# Swapping side chains in an antibody Fv against bacterial lactoylglutathione lyase

Target, lactoylglutathione lyase: MLRTDHVALPVSDMDEAIKFYVEKLGLPLLSREVDPVQQEEFTFLALEGGNLELLKSLAHPFEKPQLKPPYCPHLALATEDMTATLKLIEEQHLPIVTGPLKIEDKVTWLYIADPDNNVIEFVQWLAQ

Starting Fv: VH: EVTLKESGPALVKPTQTLTLTCTFSGFIFDVIGDGLGWIRQPPGKALEWLANIYYNDKKDYNPSLKNRLTISKDTSKNQVVLTMTNMDPVDTATYYCARGDSSYNDVWGQGTMVTVSS VL: DIQMTQSPSSLSASVGDRVTITCLASEDIEGYLAWYQQKPGKAPKLLIYAANALKSGVPSRFSGSGSGTDYTLTISSLQPEDFATYYCQQVAGDSYTFGGGTKVEIK

Predicted complex (target, then binder):
């Protein structure tokens, strides 16, 4: 049976990416490794039900994506308190792409961008 | 921010044991890939690697000095300790503590000068 | 253990010159190599890791290349602040050997 192992996001600078995901967002850092044979640098961060991989190519220049609808691909992280999440975004100066958005009585969400224009969603589902 | 600070005696007599302490801050020493190590540099000479200790207590030693070196950590004090036995005047050097990110020393202490003299 | 032969041991060059420093490993180190800069009275600073990857904040005039046993640090246009001693270090085995260093003097 297949299960989630990890999702990878490309990054241009691992030090800056770790500041964003570990220091600002608080994701636990599991490992950081450099593979000069494959010409990659990769960092694993803990998520529930799998890991987030930050992946830097040492062989290829980084090409920063455009931020345009529908803002895909993105990683969505659930929050139980959107008000607290918005306060974190303000305090850490995280760039909002769009939102907060809502479907009344169902869900509220917003998108932020990391330093390389990877899109991160914060989503709160209302209990039914 | 990661910082490292070396401490220990500035003067040691021949045959004595040197004990150096590296006090670190700004990270928790429990991540795969994290290591702390010691490098020395005699005045006007090249850098010489001495030892590394890793998050999982794995230890690597310079093979030419292995009989004289012991590295250990005390994570409750944020310290790594190097012990070097049977000191000789040729061991006079600046001793650096450094953090290895995948063995690449990306953060260094300012170094501490150790003189071995009678 | 893996020996690193670094050359030249010293050189003098003018501002704007292209400078090349080499390290030769006694066996294949598969790109597990770092380059450091050390200014007088200071700790070394990591410039390049994985043979060719520039550390964050290091000027782009520094570059690394090579594979197998032969590795090169290049400074494309030497600046006055590049007066320093440069070291390579292999990190392939379980001994982490430095090269002998190259002192770069600016005229």
């Amino acid at each position: 049976m297949l299960r989630t192992d990890h999702v990878a996001l490309p990054v241009s600078d691992m030090d800056e990416a770790i500041k964003f995901y570990v220091e600002k967002l608080g994701l636990p850092l599991l490992s950081r490794e450099v593979d000069p044979v494959q010409q990659e640098e990769f960092t694993f961060l803990a998520l529930e039900g799998g890991n987030l991989e930050l992946l830097k190519s040492l062989a290829h220049p980084f090409e920063k994506p455009q931020l345009k609808p529908p803002y895909c691909p993105h990683l969505a992280l659930a929050t139980e308190d959107m008000t607290a999440t918005l306060k974190l975004i303000e305090e850490q100066h995280l760039p909002i792409v769009t939102g907060p958005l809502k479907i009344e009585d169902k869900v509220t969400w917003l998108y932020i961008a990391d330093p390389d224009n990877n899109v991160i969603e914060f989503v709160q589902w209302l209990a039914q | 921010e990661v910082t490292l600070k070396e401490s220990g005696p500035a003067l040691v007599k021949p045959t004595q044991t040197l004990t150096l302490t590296c006090t670190f801050s700004g990270f928790i020493f429990d991540v795969i890939g994290d290591g702390l190590g010691w490098i020395r540099q005699p005045p006007g000479k090249a850098l010489e690697w001495l030892a590394n200790i890793y998050y999982n207590d794995k230890k690597d030693y310079n093979p030419s000095l292995k009989n004289r070196l012991t590295i250990s950590k005390d994570t409750s004090k944020n310290q790594v300790v190097l012990t070097m036995t049977n000191m000789d005047p040729v061991d006079t050097a600046t001793y650096y503590c450094a953090r290895g990110d995948s063995s690449y020393n990306d953060v260094w202490g300012q170094g501490t000068m150790v003189t071995v003299s009678s | 253990d893996i020996q690193m032969t670094q050359s030249p041991s010293s050189l003098s060059a003018s501002v704007g010159d292209r400078v090349t420093i080499t390290c030769l490993a006694s066996e294949d180190i598969e790109g597990y190599l770092a380059w450091y800069q050390q200014k007088p009275g200071k700790a070394p600073k990591l410039l390049i890791y994985a043979a060719n990857a520039l550390k964050s904040g290091v000027p782009s005039r520094f570059s690394g290349s090579g594979s197998g046993t032969d590795y090169t640090l290049t400074i494309s246009s030497l600046q006055p602040e590049d007066f320093a001693t440069y070291y390579c270090q292999q990190v392939a085995g379980d001994s982490y050997t430095f090269g002998g260093g190259t002192k770069v003097e600016i005229k």

The site centres on a target strand, Leu30 to Asp35, and the following Pro36–Val37 loop, with Asp15, Gln39, Glu41 and Lys56 nearby. Binder residues are marked heavy or light and numbered sequentially along each chain. All structures and binding effects here are computed rather than measured, and may be mistaken.

## Trial 1: heavy V31I

Heavy Val31 in CDR-H1 rests against target Leu29 and Ser31. What does one more carbon do?

Result: Computed binding holds level, and the start remains the running best. Isoleucine trades target Ser31 for Leu30, while heavy Ile32 picks up target Glu33. The packing seems to shift without net gain.

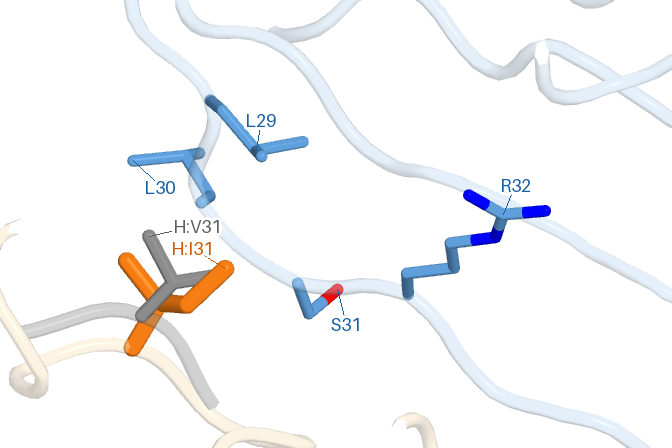
Heavy V31I beside target Leu29 to Arg32, with the old side chain gray, the new one orange and the target blue. In every panel, a dashed line is a polar contact in that particular model; only those that persist from model to model count as bonds in the text.

## Trial 2: light Y49H

Light Tyr49, a framework residue, lies against target Val34 and Glu41 and hydrogen-bonds to Glu41 and Lys56. How does histidine compare?

Result: Predicted affinity is far lower, so tyrosine stays. The variant cannot be placed reliably on the target. The smaller ring probably cannot reach the partners of the tyrosine hydroxyl.

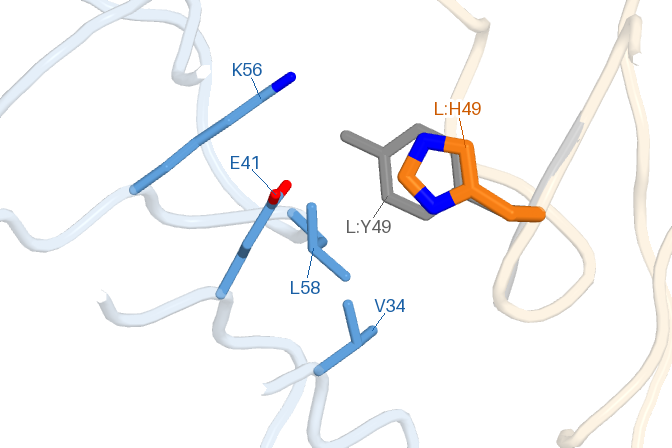
Light Y49H laid onto the earlier pose, with target Val34, Glu41 and Lys56.

## Trial 3: light A50F

Light Ala50 in CDR-L2 touches target Pro36. What happens when its methyl gains a phenyl ring?

Result: The design is much less likely to bind, by the model, and alanine stays. No dependable complex emerges, perhaps because the space beside target Pro36 is too tight for a ring.

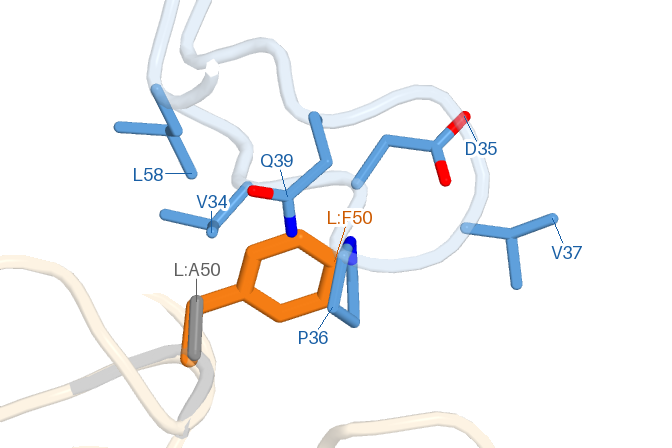
Light A50F laid onto the earlier pose, with target Val34 to Val37.

## Trial 4: light Y32N

Light Tyr32 in CDR-L1 also meets target Pro36. How does a small amide fare here?

Result: It scores far below the running best and is dropped. Its placement is uncertain. Aromatic rings pack well against proline, and asparagine likely gives up that surface.

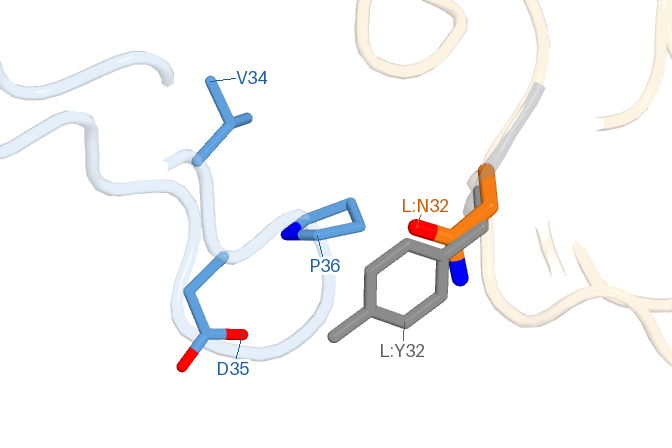
Light Y32N with target Val34, Asp35 and Pro36.

## Trial 5: heavy S102Y

Heavy Ser102 in CDR-H3 hydrogen-bonds to the backbone of target Arg32. What if the hydroxyl sits on a ring instead?

Result: The swap is expected to hurt, so serine remains. The modelled binding mode is unreliable. Tyrosine may be too long for a position so near the target backbone.

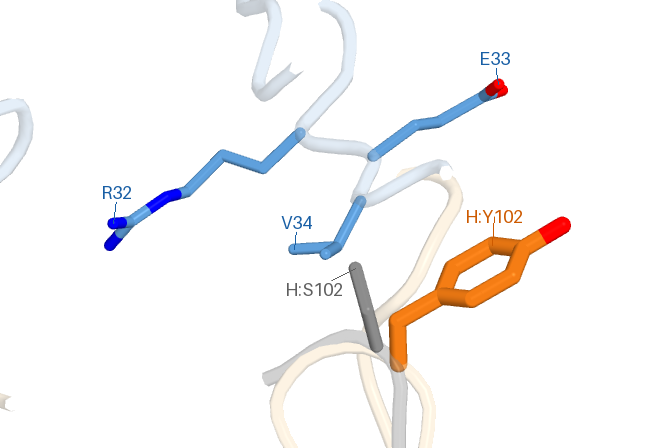
Heavy S102Y with target Arg32, Glu33 and Val34.

## Trial 6: light A50E

Light Ala50, against target Pro36, now becomes glutamate. What does a flexible, charged side chain do?

Result: Computed binding goes down sharply, and alanine is retained. There is no trustworthy structure to inspect, but both crowding and a charge pressed against nonpolar proline are plausible costs.

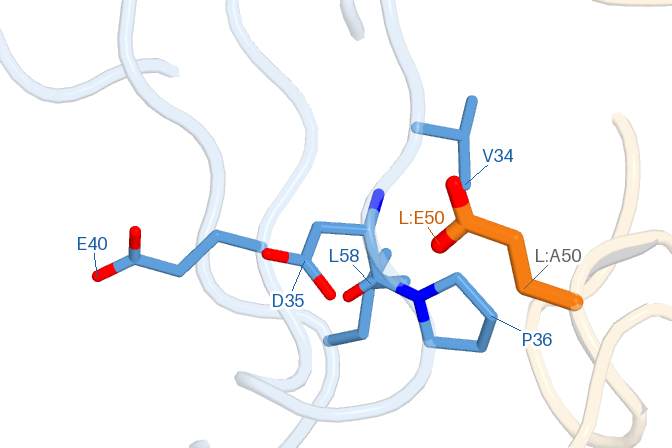
Light A50E laid onto the earlier pose, with target Val34, Asp35, Pro36 and Glu40.

## Trial 7: heavy D101E

Heavy Asp101 in CDR-H3 lies against target Arg32 and forms a salt bridge with it. Does lengthening the acid matter?

Result: Predicted affinity is about the same, and the running best stands. Glutamate still touches the arginine but loses the salt bridge, suggesting that the bridge contributes little overall.

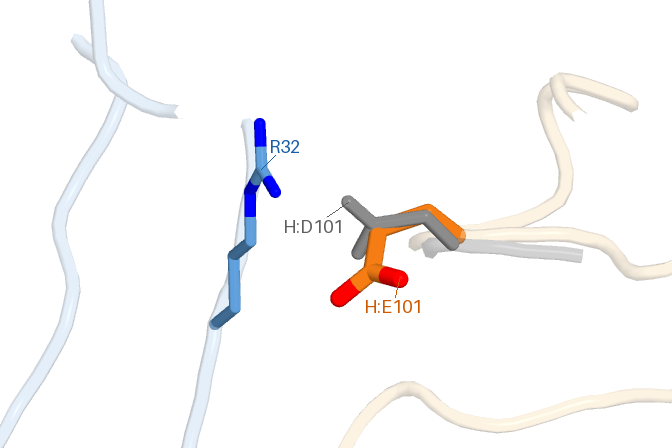
Heavy D101E with target Arg32.

## Trial 8: heavy D101I

Heavy Asp101, the salt-bridge partner of target Arg32, now becomes isoleucine. What follows when the acid gives way to a hydrocarbon?

Result: Computed binding goes up, and heavy D101I joins the running best. Isoleucine leans on target Arg32 without a salt bridge, and heavy Ser102 gains a hydrogen bond to the backbone of target Val34. Arginine has a nonpolar stem, which may suit isoleucine better than either acid.

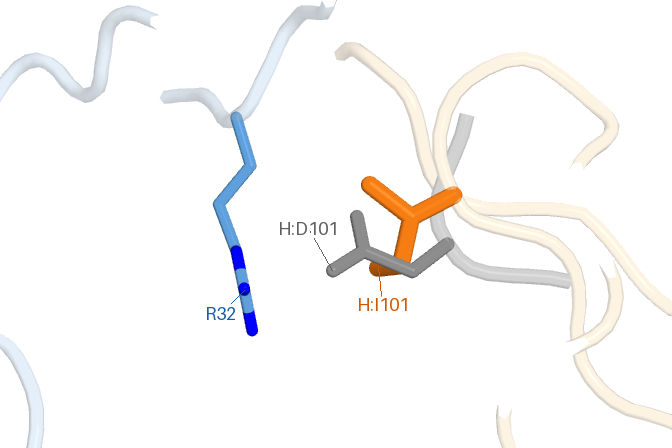
Heavy D101I with target Arg32.

## Trial 9: heavy I32R

Heavy Ile32 in CDR-H1 makes backbone-to-backbone hydrogen bonds with target Leu30 and Arg32 and touches Ser31. How does arginine compare?

Result: The variant scores far below the running best, so isoleucine stays. No pose is convincing. A long, charged side chain may disturb the packing that holds the two backbones together.

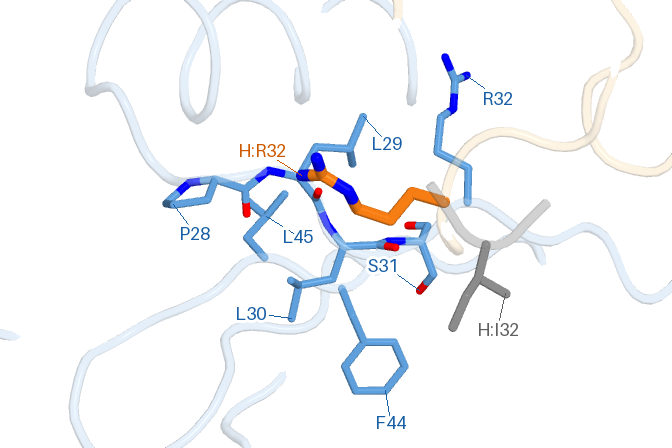
Heavy I32R laid onto the earlier pose, with target Pro28 to Arg32, Phe44 and Leu45.

## Trial 10: light S56N

Light Ser56 in CDR-L2 hydrogen-bonds to target Asp13 and touches Asp15. What does an amide change?

Result: The design is about as likely to bind, by the model, and serine is kept. Asparagine touches target Asp13 and bonds to target Lys56 instead, while light Lys55 no longer sits near the like-charged target Arg32. These changes appear to balance.

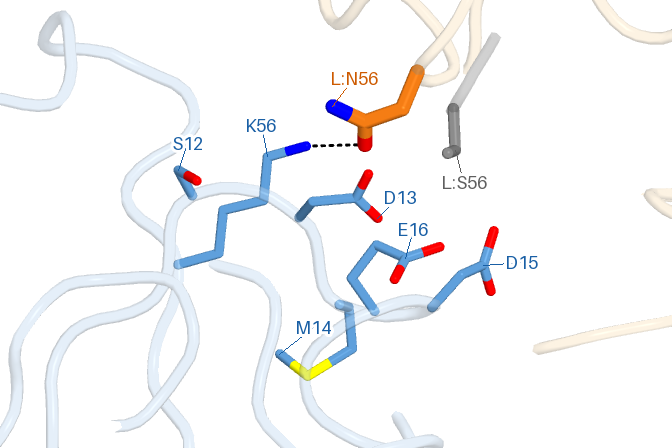
Light S56N with target Asp13, Asp15 and Lys56.

## Trial 11: light A50Y

Light Ala50 still contacts target Pro36. How does a ring with a polar tip fare?

Result: The swap is expected to hurt badly and is discarded. The complex is poorly defined. With phenylalanine, glutamate and tyrosine all faring alike, size looks like the shared problem.

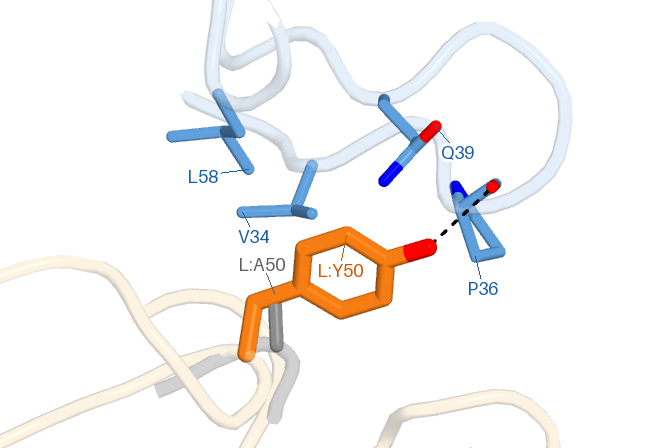
Light A50Y with target Val34, Pro36, Gln39 and Leu58.

## Trial 12: light N52H

Light Asn52 in CDR-L2 hydrogen-bonds to target Gln39. What happens with histidine?

Result: Computed binding barely moves, and asparagine stays. Histidine keeps that bond, lies against target Gln39 and Leu58, and bonds to the Leu58 backbone. The contacts do not explain why this brings no gain.

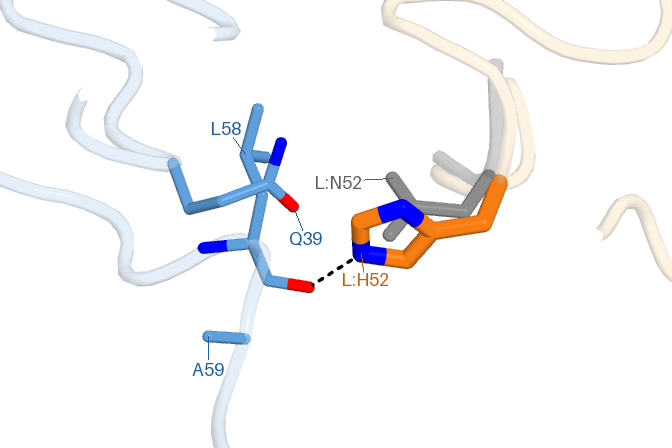
Light N52H with target Gln39, Leu58 and Ala59.

## Trial 13: heavy Y104F

Heavy Tyr104 in CDR-H3 sits against target Val34. What does removing its hydroxyl do?

Result: Predicted affinity is much higher, and heavy Y104F is carried forward with D101I. Phenylalanine contacts target Pro36 as well as Val34. Without a hydroxyl that needs water or a bonding partner, the ring probably settles more easily onto this nonpolar patch.

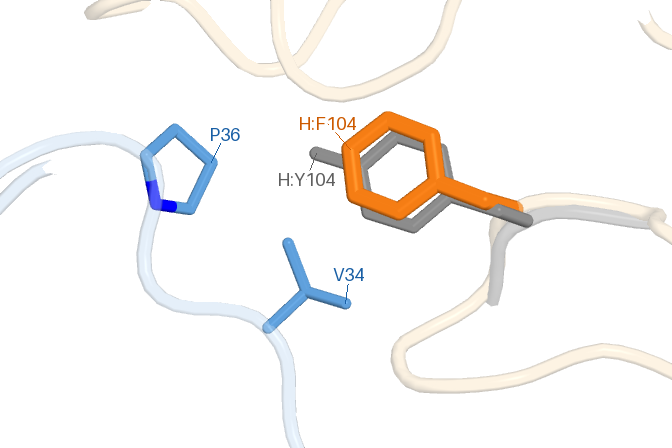
Heavy Y104F with target Val34 and Pro36.

## Trial 14: light Y32W

Light Tyr32 rests on target Pro36. How does a larger aromatic compare?

Result: It scores level with the running best, which keeps tyrosine. Tryptophan holds the same proline contact. Set beside the asparagine trial, this suggests that an aromatic face matters more than its exact shape.

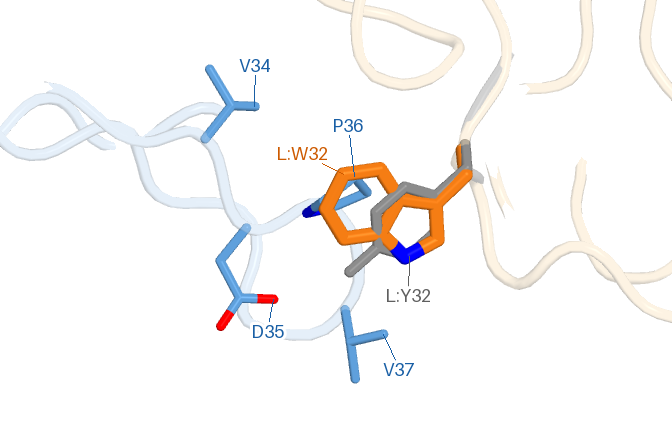
Light Y32W with target Val34 to Val37.

## Trial 15: heavy I32L

Heavy Ile32 pairs its backbone with target Leu30 and Arg32 and now touches both Ser31 and Glu33. Does moving its branch point matter?

Result: Computed binding goes down, and isoleucine is retained. Leucine preserves the backbone bonds and the target Ser31 contact but loses Glu33. Since arginine also fares poorly, isoleucine's strand-favoring, beta-branched shape seems to count.

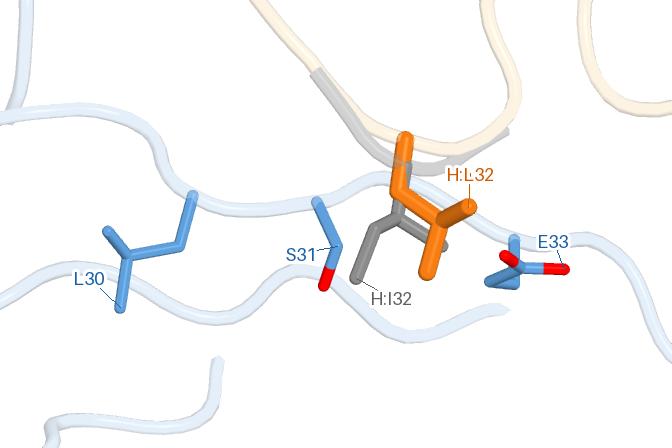
Heavy I32L with target Leu30, Ser31 and Glu33.

## Trial 16: light A92Y

Light Ala92 in CDR-L3 has no consistent contact with the target. What does tyrosine do here?

Result: Predicted affinity is essentially unchanged, and alanine stays. Tyrosine finds no lasting contact either, so the position likely lies outside the interface.

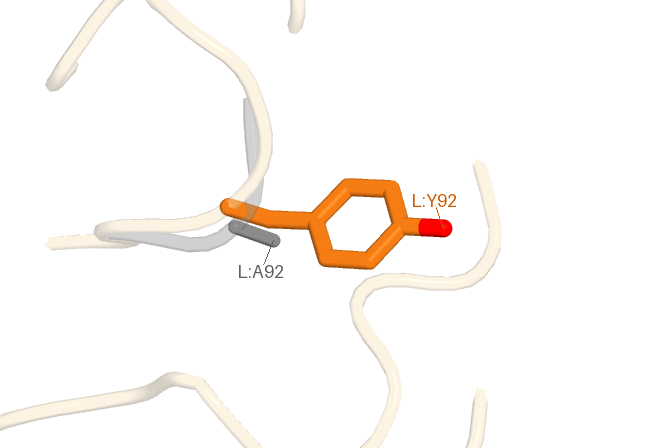
Light A92Y, with no target residue close enough to draw.

## Trial 17: heavy D34L

Heavy Asp34 in CDR-H1 also lacks a regular partner on the target. What if it becomes leucine?

Result: By the model, the design is far less likely to bind, so aspartate stays. The variant has no reliable pose, and target contacts cannot explain the loss. The aspartate may help shape the loop that presents heavy Ile32.

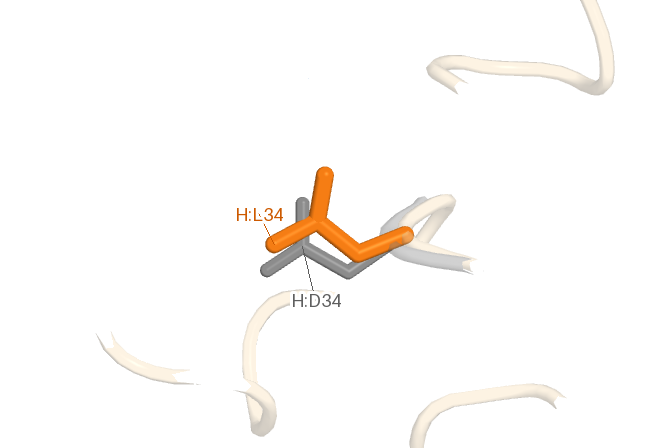
Heavy D34L laid onto the earlier pose, with no target residue close enough to draw.

## The final design: heavy D101I and Y104F

The best design overall carries these two CDR-H3 swaps. Its predicted affinity is far higher than the start's, and its interface is modelled with moderate confidence.

Final Fv: VH: EVTLKESGPALVKPTQTLTLTCTFSGFIFDVIGDGLGWIRQPPGKALEWLANIYYNDKKDYNPSLKNRLTISKDTSKNQVVLTMTNMDPVDTATYYCARGISSFNDVWGQGTMVTVSS VL: DIQMTQSPSSLSASVGDRVTITCLASEDIEGYLAWYQQKPGKAPKLLIYAANALKSGVPSRFSGSGSGTDYTLTISSLQPEDFATYYCQQVAGDSYTFGGGTKVEIK

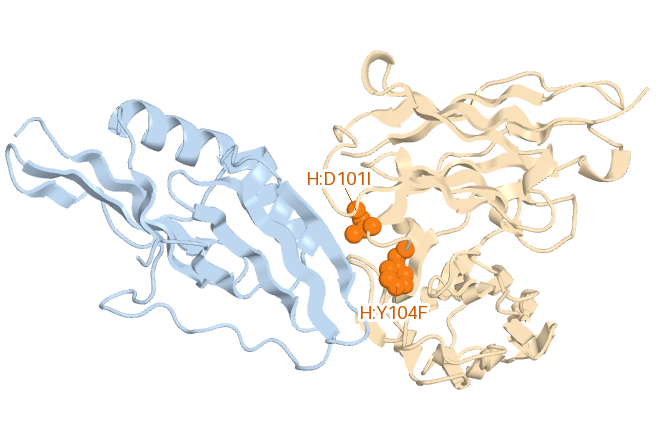
The final complex, with the target pale blue, the binder pale orange, and heavy Ile101 and Phe104 as orange spheres.

## What this target wants

The predictions favor nonpolar cover for target Val34 and Pro36: phenylalanine at heavy 104, an aromatic at light 32 and a small alanine at light 50. Along the target strand, they favor isoleucine at heavy 32 for backbone pairing, isoleucine at heavy 101 against target Arg32, and a compact serine at heavy 102. Light Tyr49 supplies both packing and hydrogen bonds, reaching target Glu41 and Lys56.

They argue against bulk at light 50 or heavy 102, smaller polar replacements for light Tyr32 or Tyr49, and arginine or even leucine at heavy 32. They also favor keeping heavy Asp34, although it makes no consistent contact with the target.